# Tuning a nanobody against an Adlercreutzia response regulator

Target sequence: MKREAERLQLAKSGYADSQLADPEVPQEPDIEALCAKAARTYDLTRREEDVLRLLVEGRTAPQIAEELVVSLNTVKTHVRNLYRKLGINRRADLACCLGS

Starting nanobody: QVQLQESGGGLVQAGGSLRLSCAVSGISSSRNTMYWYRQAPGKQRELVAIINSYGDTKYADSAKGRFTISRDNTKNTVYLQMDNLKPEDTAVYYCNAKRGLNQYWGQGTQVTVSS

A model of the two together, with the target as the first chain:
Amino acid sequence: MKREAERLQLAKSGYADSQLADPEVPQEPDIEALCAKAARTYDLTRREEDVLRLLVEGRTAPQIAEELVVSLNTVKTHVRNLYRKLGINRRADLACCLGS
Amino acid sequence: QVQLQESGGGLVQAGGSLRLSCAVSGISSSRNTMYWYRQAPGKQRELVAIINSYGDTKYADSAKGRFTISRDNTKNTVYLQMDNLKPEDTAVYYCNAKRGLNQYWGQGTQVTVSS
Repeated sequence: MKREAERLQLAKSGYADSQLADPEVPQEPDIEALCAKAARTYDLTRREEDVLRLLVEGRTAPQIAEELVVSLNTVKTHVRNLYRKLGINRRADLACCLGS
Repeated sequence: QVQLQESGGGLVQAGGSLRLSCAVSGISSSRNTMYWYRQAPGKQRELVAIINSYGDTKYADSAKGRFTISRDNTKNTVYLQMDNLKPEDTAVYYCNAKRGLNQYWGQGTQVTVSS
């Protein structure tokens, strides 16, 4: 019973729970693998694959610009090209393309 | 599991230099964007430097021209070279990484610059 409360507290903090001492496969989605598969399927560049991953991870365009060390306009261009290759118009449609 | 451990802090006179290290385990420091932050007493934590998986770097205005972020891929270690240190650089310095839906922090290393 105490362990459930501790797991909930750790999940709220946003950090991985390394104290469980459970060697099981992580339960979180394998976003990196899904994005790598999409990159092969839709012929994404490495930059487009990175933008896809960061979008799925919930980053905003300014955060993506910071992380990739590019201008906001460059991020917008990458997003437009990414969406064209995926055949979607909106961020909400990303989940359909990646499945799970 | 992912662990970050900073080292290399200490007491140094103004104008001096220090090199901070961040030992990374559980993730690749070369395949993830790595960050240095700092937090002075009574102030908010602020970004100091970024190095991404392509090797591109970015610095806060207060650090430009004095600080250099780098990494050694064979050691999975990230560095912050700090030159021409000023009393205003006194803070706890933190290494940070993001992967998936998670964010990871080290425990920090204290840097104190005396006049």

The target is a response regulator transcription factor from Adlercreutzia, or possibly one domain of it. The site takes in its helical residues E32, R46, R47, D50, V51, R53, L54, E57, E67, L68 and H78, along with V69 and V70 in a loop. Numbering runs sequentially along each chain, without an antibody scheme.

All structures here are models, and all effects on binding are computed from them rather than measured. Each round makes substitutions in the parent, the best nanobody so far.

## Round 1: I50->F, Y54->W, Q103->E

In CDR2, I50 rests against target E66, while Y54 lies on target R46 and R47 and hydrogen-bonds to target D50. Q103, in CDR3, has no steady partner. The triple variant shows improved predicted binding and becomes the parent.

The pose shifts, bringing F50 onto target E67 and V69. W54 keeps the bond to target D50 and packs against it and target R47, L68, V70 and H78, while E103 remains unengaged. The larger rings plausibly cover more nonpolar surface, though no substitution can be credited individually.

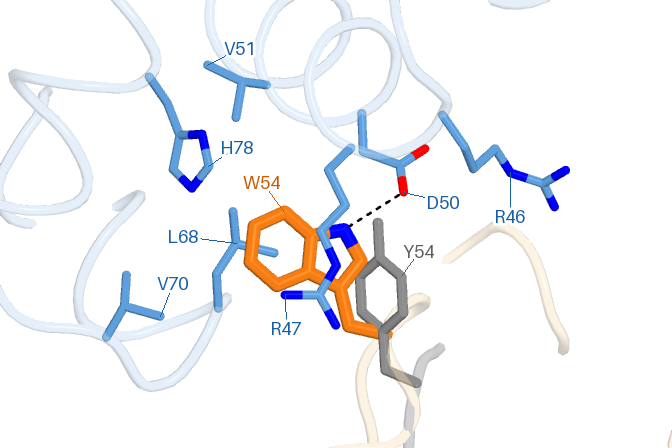
Y54->W near target R47, D50, L68, V70 and H78, with the old side chain gray, the new one orange and target residues blue. Here and below, any dashes link polar atoms that lie close in one sampled model; a bond that most other predictions lack is treated as absent in the text.

## Round 2: S53->Y

The parent's S53, in CDR2, hydrogen-bonds to target D50. Introduced into this binder, tyrosine is a predicted setback, and the parent stays.

Y53 lies against target D50, L54 and L68 and bonds to target E67. However, the pose moves: binder F50 leaves target E67, and binder R99 approaches the like charges of target R53 and R59. In this background, accommodating the ring seems to cost more than it earns.

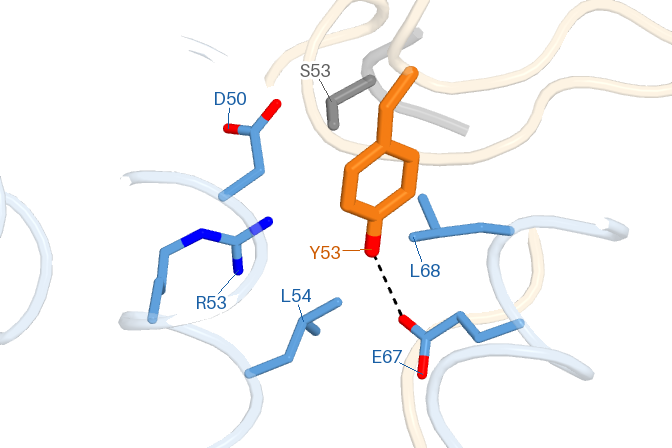
S53->Y among target D50, R53, L54, E67 and L68.

## Round 3: R31->L, T57->N, G100->T

R31, in CDR1, forms salt bridges with target E32, E49 and D50, bonds through its backbone to target R53, and sits near the like-charged target R46. Binder T57 grazes target V69, and the backbone of G100 bonds to target E57. With these substitutions in place, the target is predicted to be engaged far worse than by the parent.

The model cannot place the variant reliably. Leucine cannot form salt bridges, making it a suspect, but the other changes may contribute.

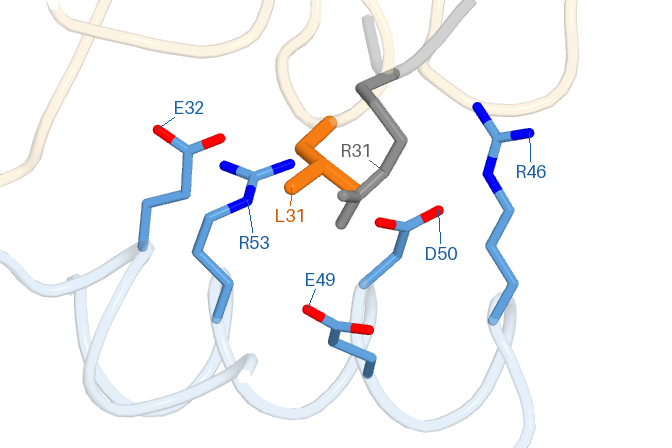
R31->L with target E32, R46, E49, D50 and R53.

## Round 4: T33->H

T33, in CDR1, sits against target E67 and hydrogen-bonds to it. The modelled grip of the histidine variant loosens greatly.

No dependable pose emerges. An imidazole is probably too bulky for a space that suits threonine's short reach.

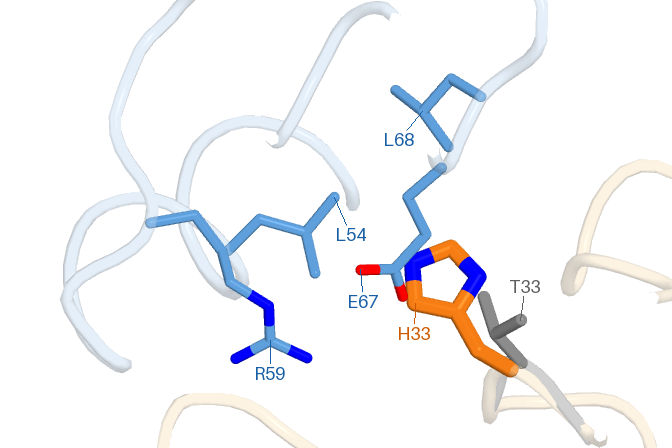
T33->H overlaid on the parent's pose, near target L54, R59, E67 and L68.

## Round 5: R31->H

Here the arginine bridging target E32, E49 and D50 is replaced on its own. The prediction for R31->H is a worse binder, so arginine stays.

H31 touches and hydrogen-bonds to target R46, but the salt bridges are gone. Shorter and mostly neutral, histidine seems a poor match for this acidic cluster.

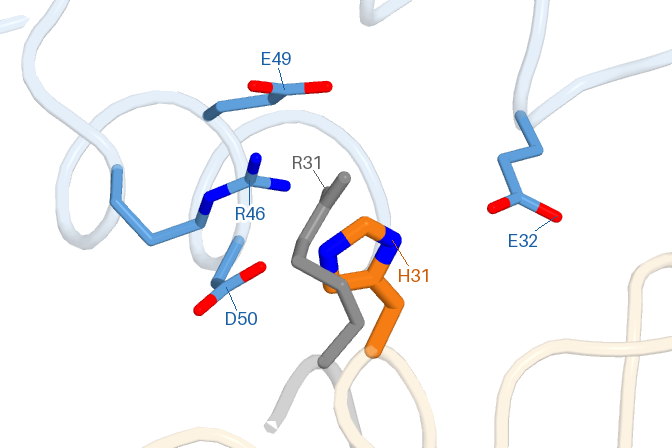
R31->H with target E32, R46, E49 and D50.

## Round 6: G100->R

G100, in CDR3, meets target E57 through a backbone hydrogen bond. The arginine variant shows essentially unchanged predicted binding and is not carried forward.

R100 lies against target E57 without forming a salt bridge, and the backbone bond is lost. Binder N32 gains bonds to target E32 and R53, and the backbone of binder K98 gains one to target R59. Gains and losses apparently cancel.

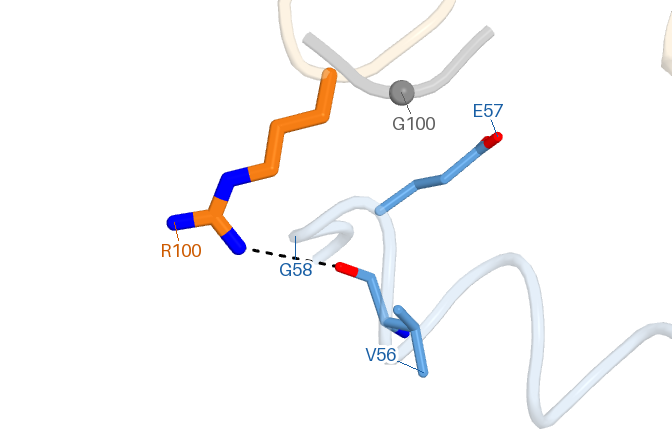
G100->R beside target V56, E57 and G58, with the parent overlaid on the new pose.

## Round 7: F50->T

The ring of binder F50 covers target E67 and V69. Threonine here is a setback for modelled binding, and F50 is retained.

T50 only brushes target V69. As the pose shifts, binder T33 and N52 lose their existing bonds to target E67, although T33 finds its backbone instead. The ring probably both fills space and steadies its neighbours.

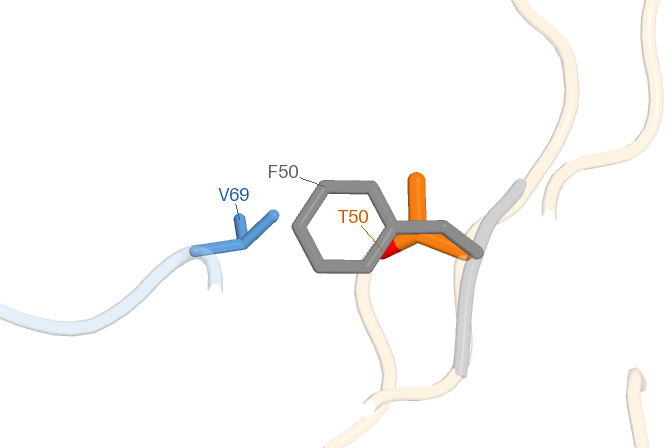
F50->T near target V69, with the parent overlaid on the new pose.

## Round 8: T33->D, S53->D, L101->Y

Binder T33 and S53 hydrogen-bond to target E67 and D50 respectively, and L101, in CDR3, leans on target K12. With all three replaced, the target is expected to be engaged far less well.

There is no trustworthy pose to inspect. Each aspartate puts a negative charge where a hydroxyl faced an acid, so repulsion is likely, though the tyrosine's part is unknown.

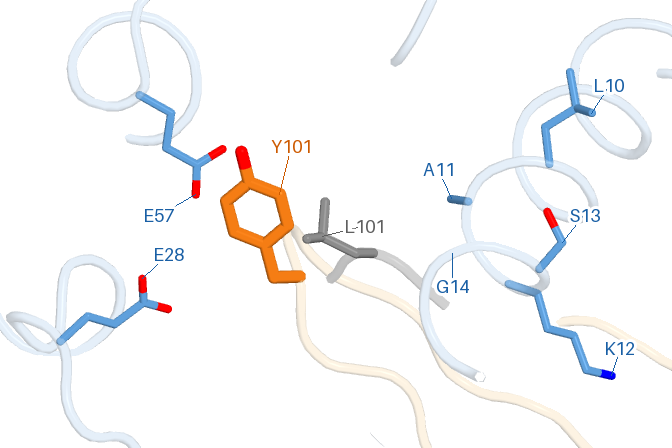
L101->Y near target K12, E28 and E57.

## Round 9: N52->L, T57->N

N52, in CDR2, bonds to the backbone of target E67 and L68 and nestles against L68. Binder T57 only skims target V69. The predicted grip of the double variant loosens sharply.

The docking becomes uncertain. Leucine is similar in size to asparagine but cannot make those hydrogen bonds, which may explain the drop. T57->N, also present in round 3, cannot be excluded.

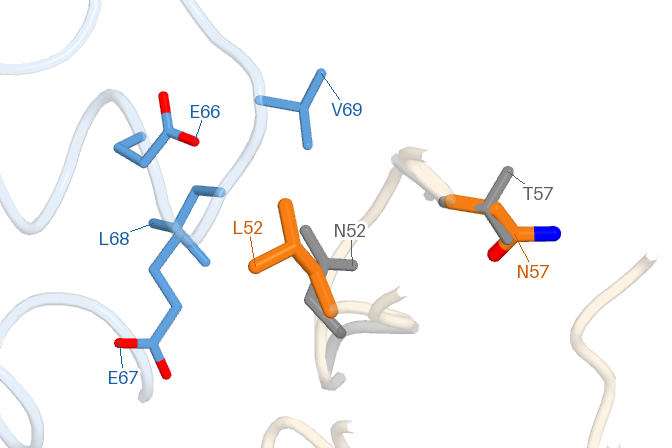
N52->L and T57->N overlaid on the parent's pose, beside target E66, E67, L68 and V69.

## Round 10: F50->I, W54->Y, N102->E

Binder F50 covers target E67 and V69, W54 reaches from target R47 and D50 to L68, V70 and H78, and N102 bonds to target E28. The computed result is a far worse binder.

In a shifted pose, I50 returns to target E66, and Y54 keeps its bond to target D50 but gives up target L68, V70 and H78. E102 finds no steady partner. This supports the value of the aromatic pair from round 1, although the lost bond to target E28 may also count.

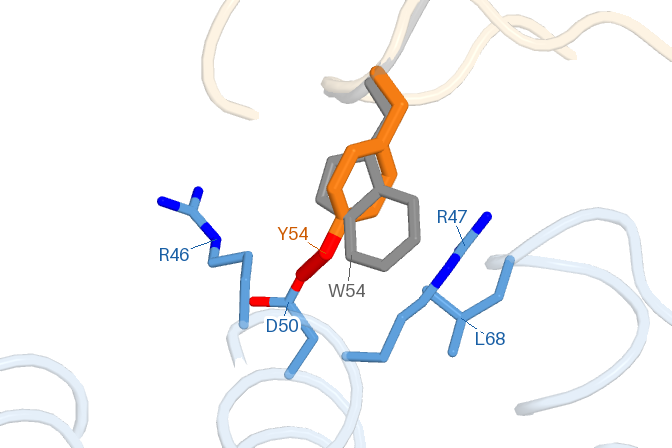
W54->Y with target R46, R47, D50 and L68, the parent overlaid on the new pose.

## Round 11: R31->Q, D56->N

Binder R31 bridges the target's acidic cluster, and D56, in CDR2, rests on target V69. This variant shows greatly reduced predicted binding and is set aside.

Q31 keeps only the backbone bond to target R53. N56 stays on target V69 and adds a bond to the backbone of target L68, while binder F50 slips off target E67. The missing salt bridges are the likeliest cause, in line with round 5.

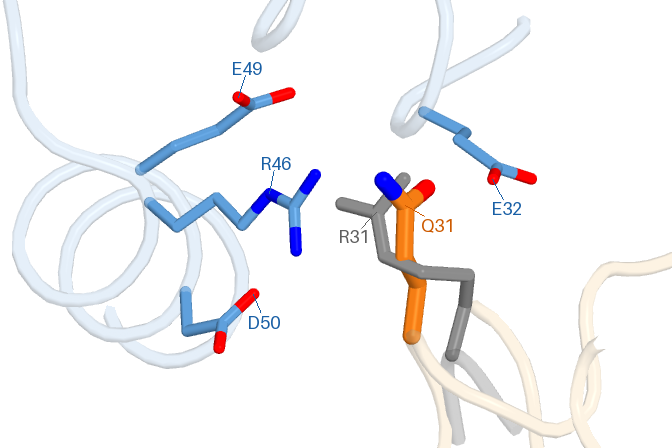
R31->Q with target E32, R46, E49 and D50.

## Round 12: W54->Q, D56->I

Binder W54 occupies the patch around target R47, D50, L68, V70 and H78, and D56 touches target V69. Together, these substitutions are a large predicted setback.

No convincing pose is found. Glutamine lacks the indole's broad face and isoleucine has no polar group to offer the nearby backbone, so either could be responsible.

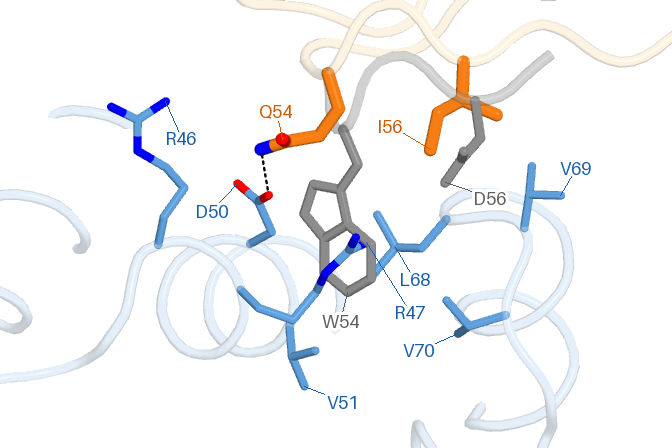
W54->Q and D56->I with target R47, D50, L68, V69 and V70.

## Round 13: N32->L, K58->Q, N102->D

Binder N32 lightly touches target R53, K58 forms a salt bridge with target E66, and N102 bonds to target E28. With this trio of changes, modelled engagement is far poorer than the parent's.

None of the new side chains holds a steady contact, and the altered pose pulls binder T33 and F50 off target E67. The polar contacts at the rim may help keep the centre in register.

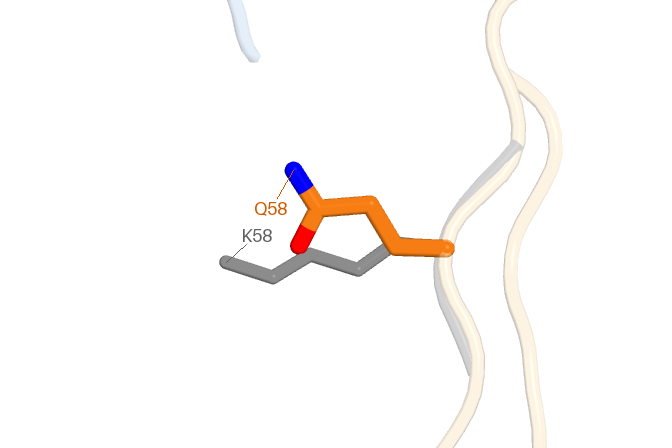
K58->Q with the parent overlaid on the new pose and no target residue near enough to draw.

## Round 14: D56->N

Binder D56, which lies on target V69, now changes alone. The predicted grip tightens, and this variant becomes the parent.

N56 keeps that packing and hydrogen-bonds to the backbone of target L68. An amide can donate to a carbonyl where a carboxylate cannot, which probably accounts for the gain. It also points to R31->Q as the liability in round 11.

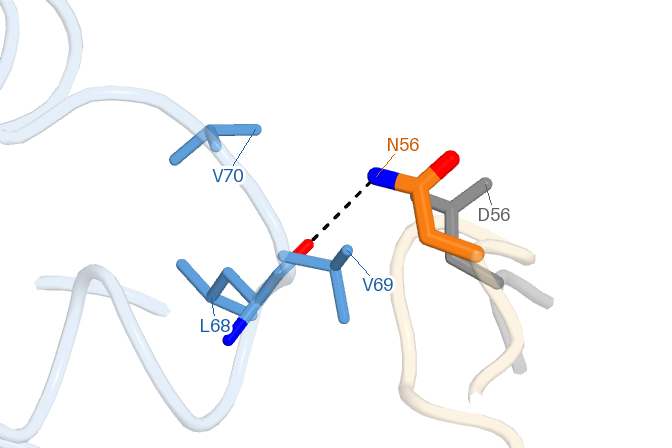
D56->N beside target L68, V69 and V70.

## Round 15: T33->K, N52->V

Binder T33 bonds to target E67, and N52 to the backbone of target E67 and L68. The prediction for this pair is a much worse binder.

K33 scarcely reaches target E67 despite its opposite charge, and V52 merely packs against target L68. The pose moves, costing binder N56 and G100 their bonds to target L68 and E57. As in rounds 4 and 9, precise hydrogen-bond geometry seems to matter here.

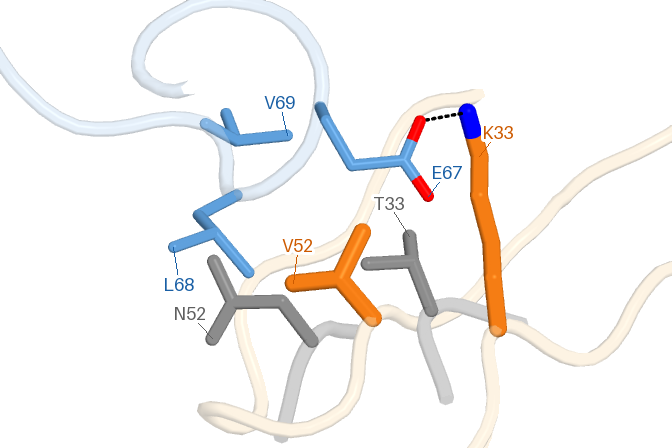
N52->V and T33->K near target E67, L68 and V69.

## Round 16: S30->D, S53->Y

S30, in CDR1, has no steady partner, and binder S53 bonds to target D50. The double variant shows improved predicted binding and becomes the parent.

In a shifted pose, Y53 packs against target D50 and L68 and bonds to target R53, which binder R99 now also lies against. Binder R31 loses its bridges to target E49 and D50 and its backbone bond to target R53. D30 makes no steady contact.

The same tyrosine was unfavorable in round 2, so context evidently matters. Binder D30, N56 or both may make the difference, but the contacts do not settle which.

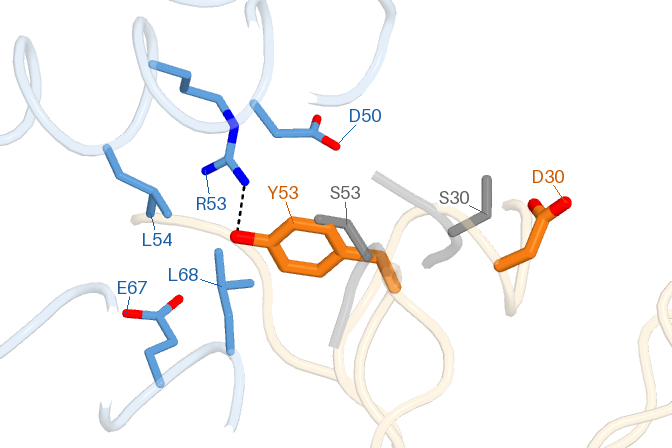
S53->Y and S30->D, shown with target D50, R53, L54, E67 and L68.

## Round 17: F50->Y, G100->S

Binder F50 now rests on target V69, and G100 just grazes target R53 and E57. These substitutions are a major setback for predicted binding, and the parent stays.

The pose shifts. Y50 keeps target V69 and bonds to the backbone of target E66, S100 brushes target I31 and E57, and the backbone of binder D30 bonds to target R46. These contacts do not explain the decline.

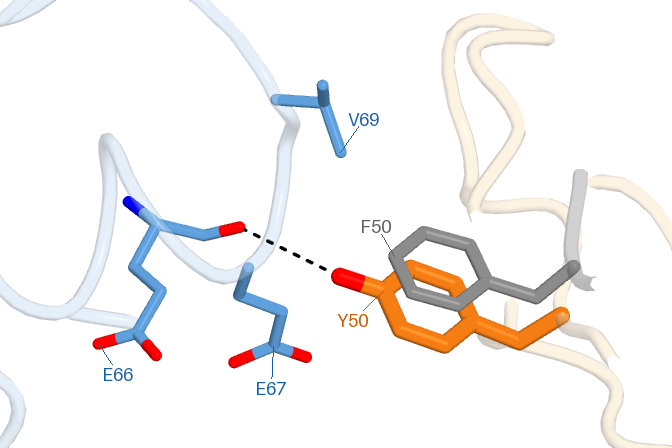
F50->Y beside target E66, E67 and V69.

## What the target wants

The best design comes from round 16 and carries S30->D, I50->F, S53->Y, Y54->W, D56->N and Q103->E. It is predicted to bind far better than the starting nanobody, with a confidently modelled interface.

Final nanobody: QVQLQESGGGLVQAGGSLRLSCAVSGISSDRNTMYWYRQAPGKQRELVAFINYWGNTKYADSAKGRFTISRDNTKNTVYLQMDNLKPEDTAVYYCNAKRGLNEYWGQGTQVTVSS

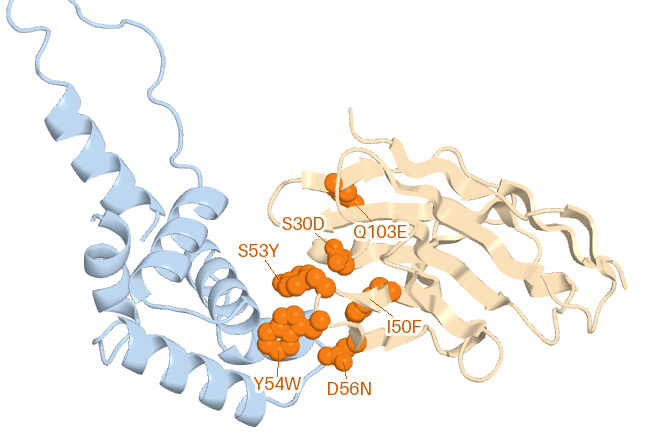
The final complex, with the target pale blue, the nanobody pale orange and side chains that differ from the start as orange spheres.

The predictions favor an interface carried by CDR2. They prefer phenylalanine at binder position 50, over target V69, and tryptophan at 54, spanning target R47, D50, V51, L68, V70 and H78. Asparagines at binder positions 52 and 56 bond to the target backbone from E67 to V69. Tyrosine at binder position 53 is favored only in the company of D30 and N56.

Outside CDR2, binder R99 forms a salt bridge with target E32, although it was never varied. Small, polar T33 is worth keeping. So is binder R31, though it was tested only before the final pose took away its salt bridges. Binder D30 and E103 have no demonstrated role of their own.

The models argue against shrinking the aromatics at binder positions 50 and 54, putting nonpolar residues at 52 or bulky ones at 33, and facing target D50 and E67 with acids. An extra hydrogen bond is not enough to predict tighter binding, since the whole pose has to accommodate it.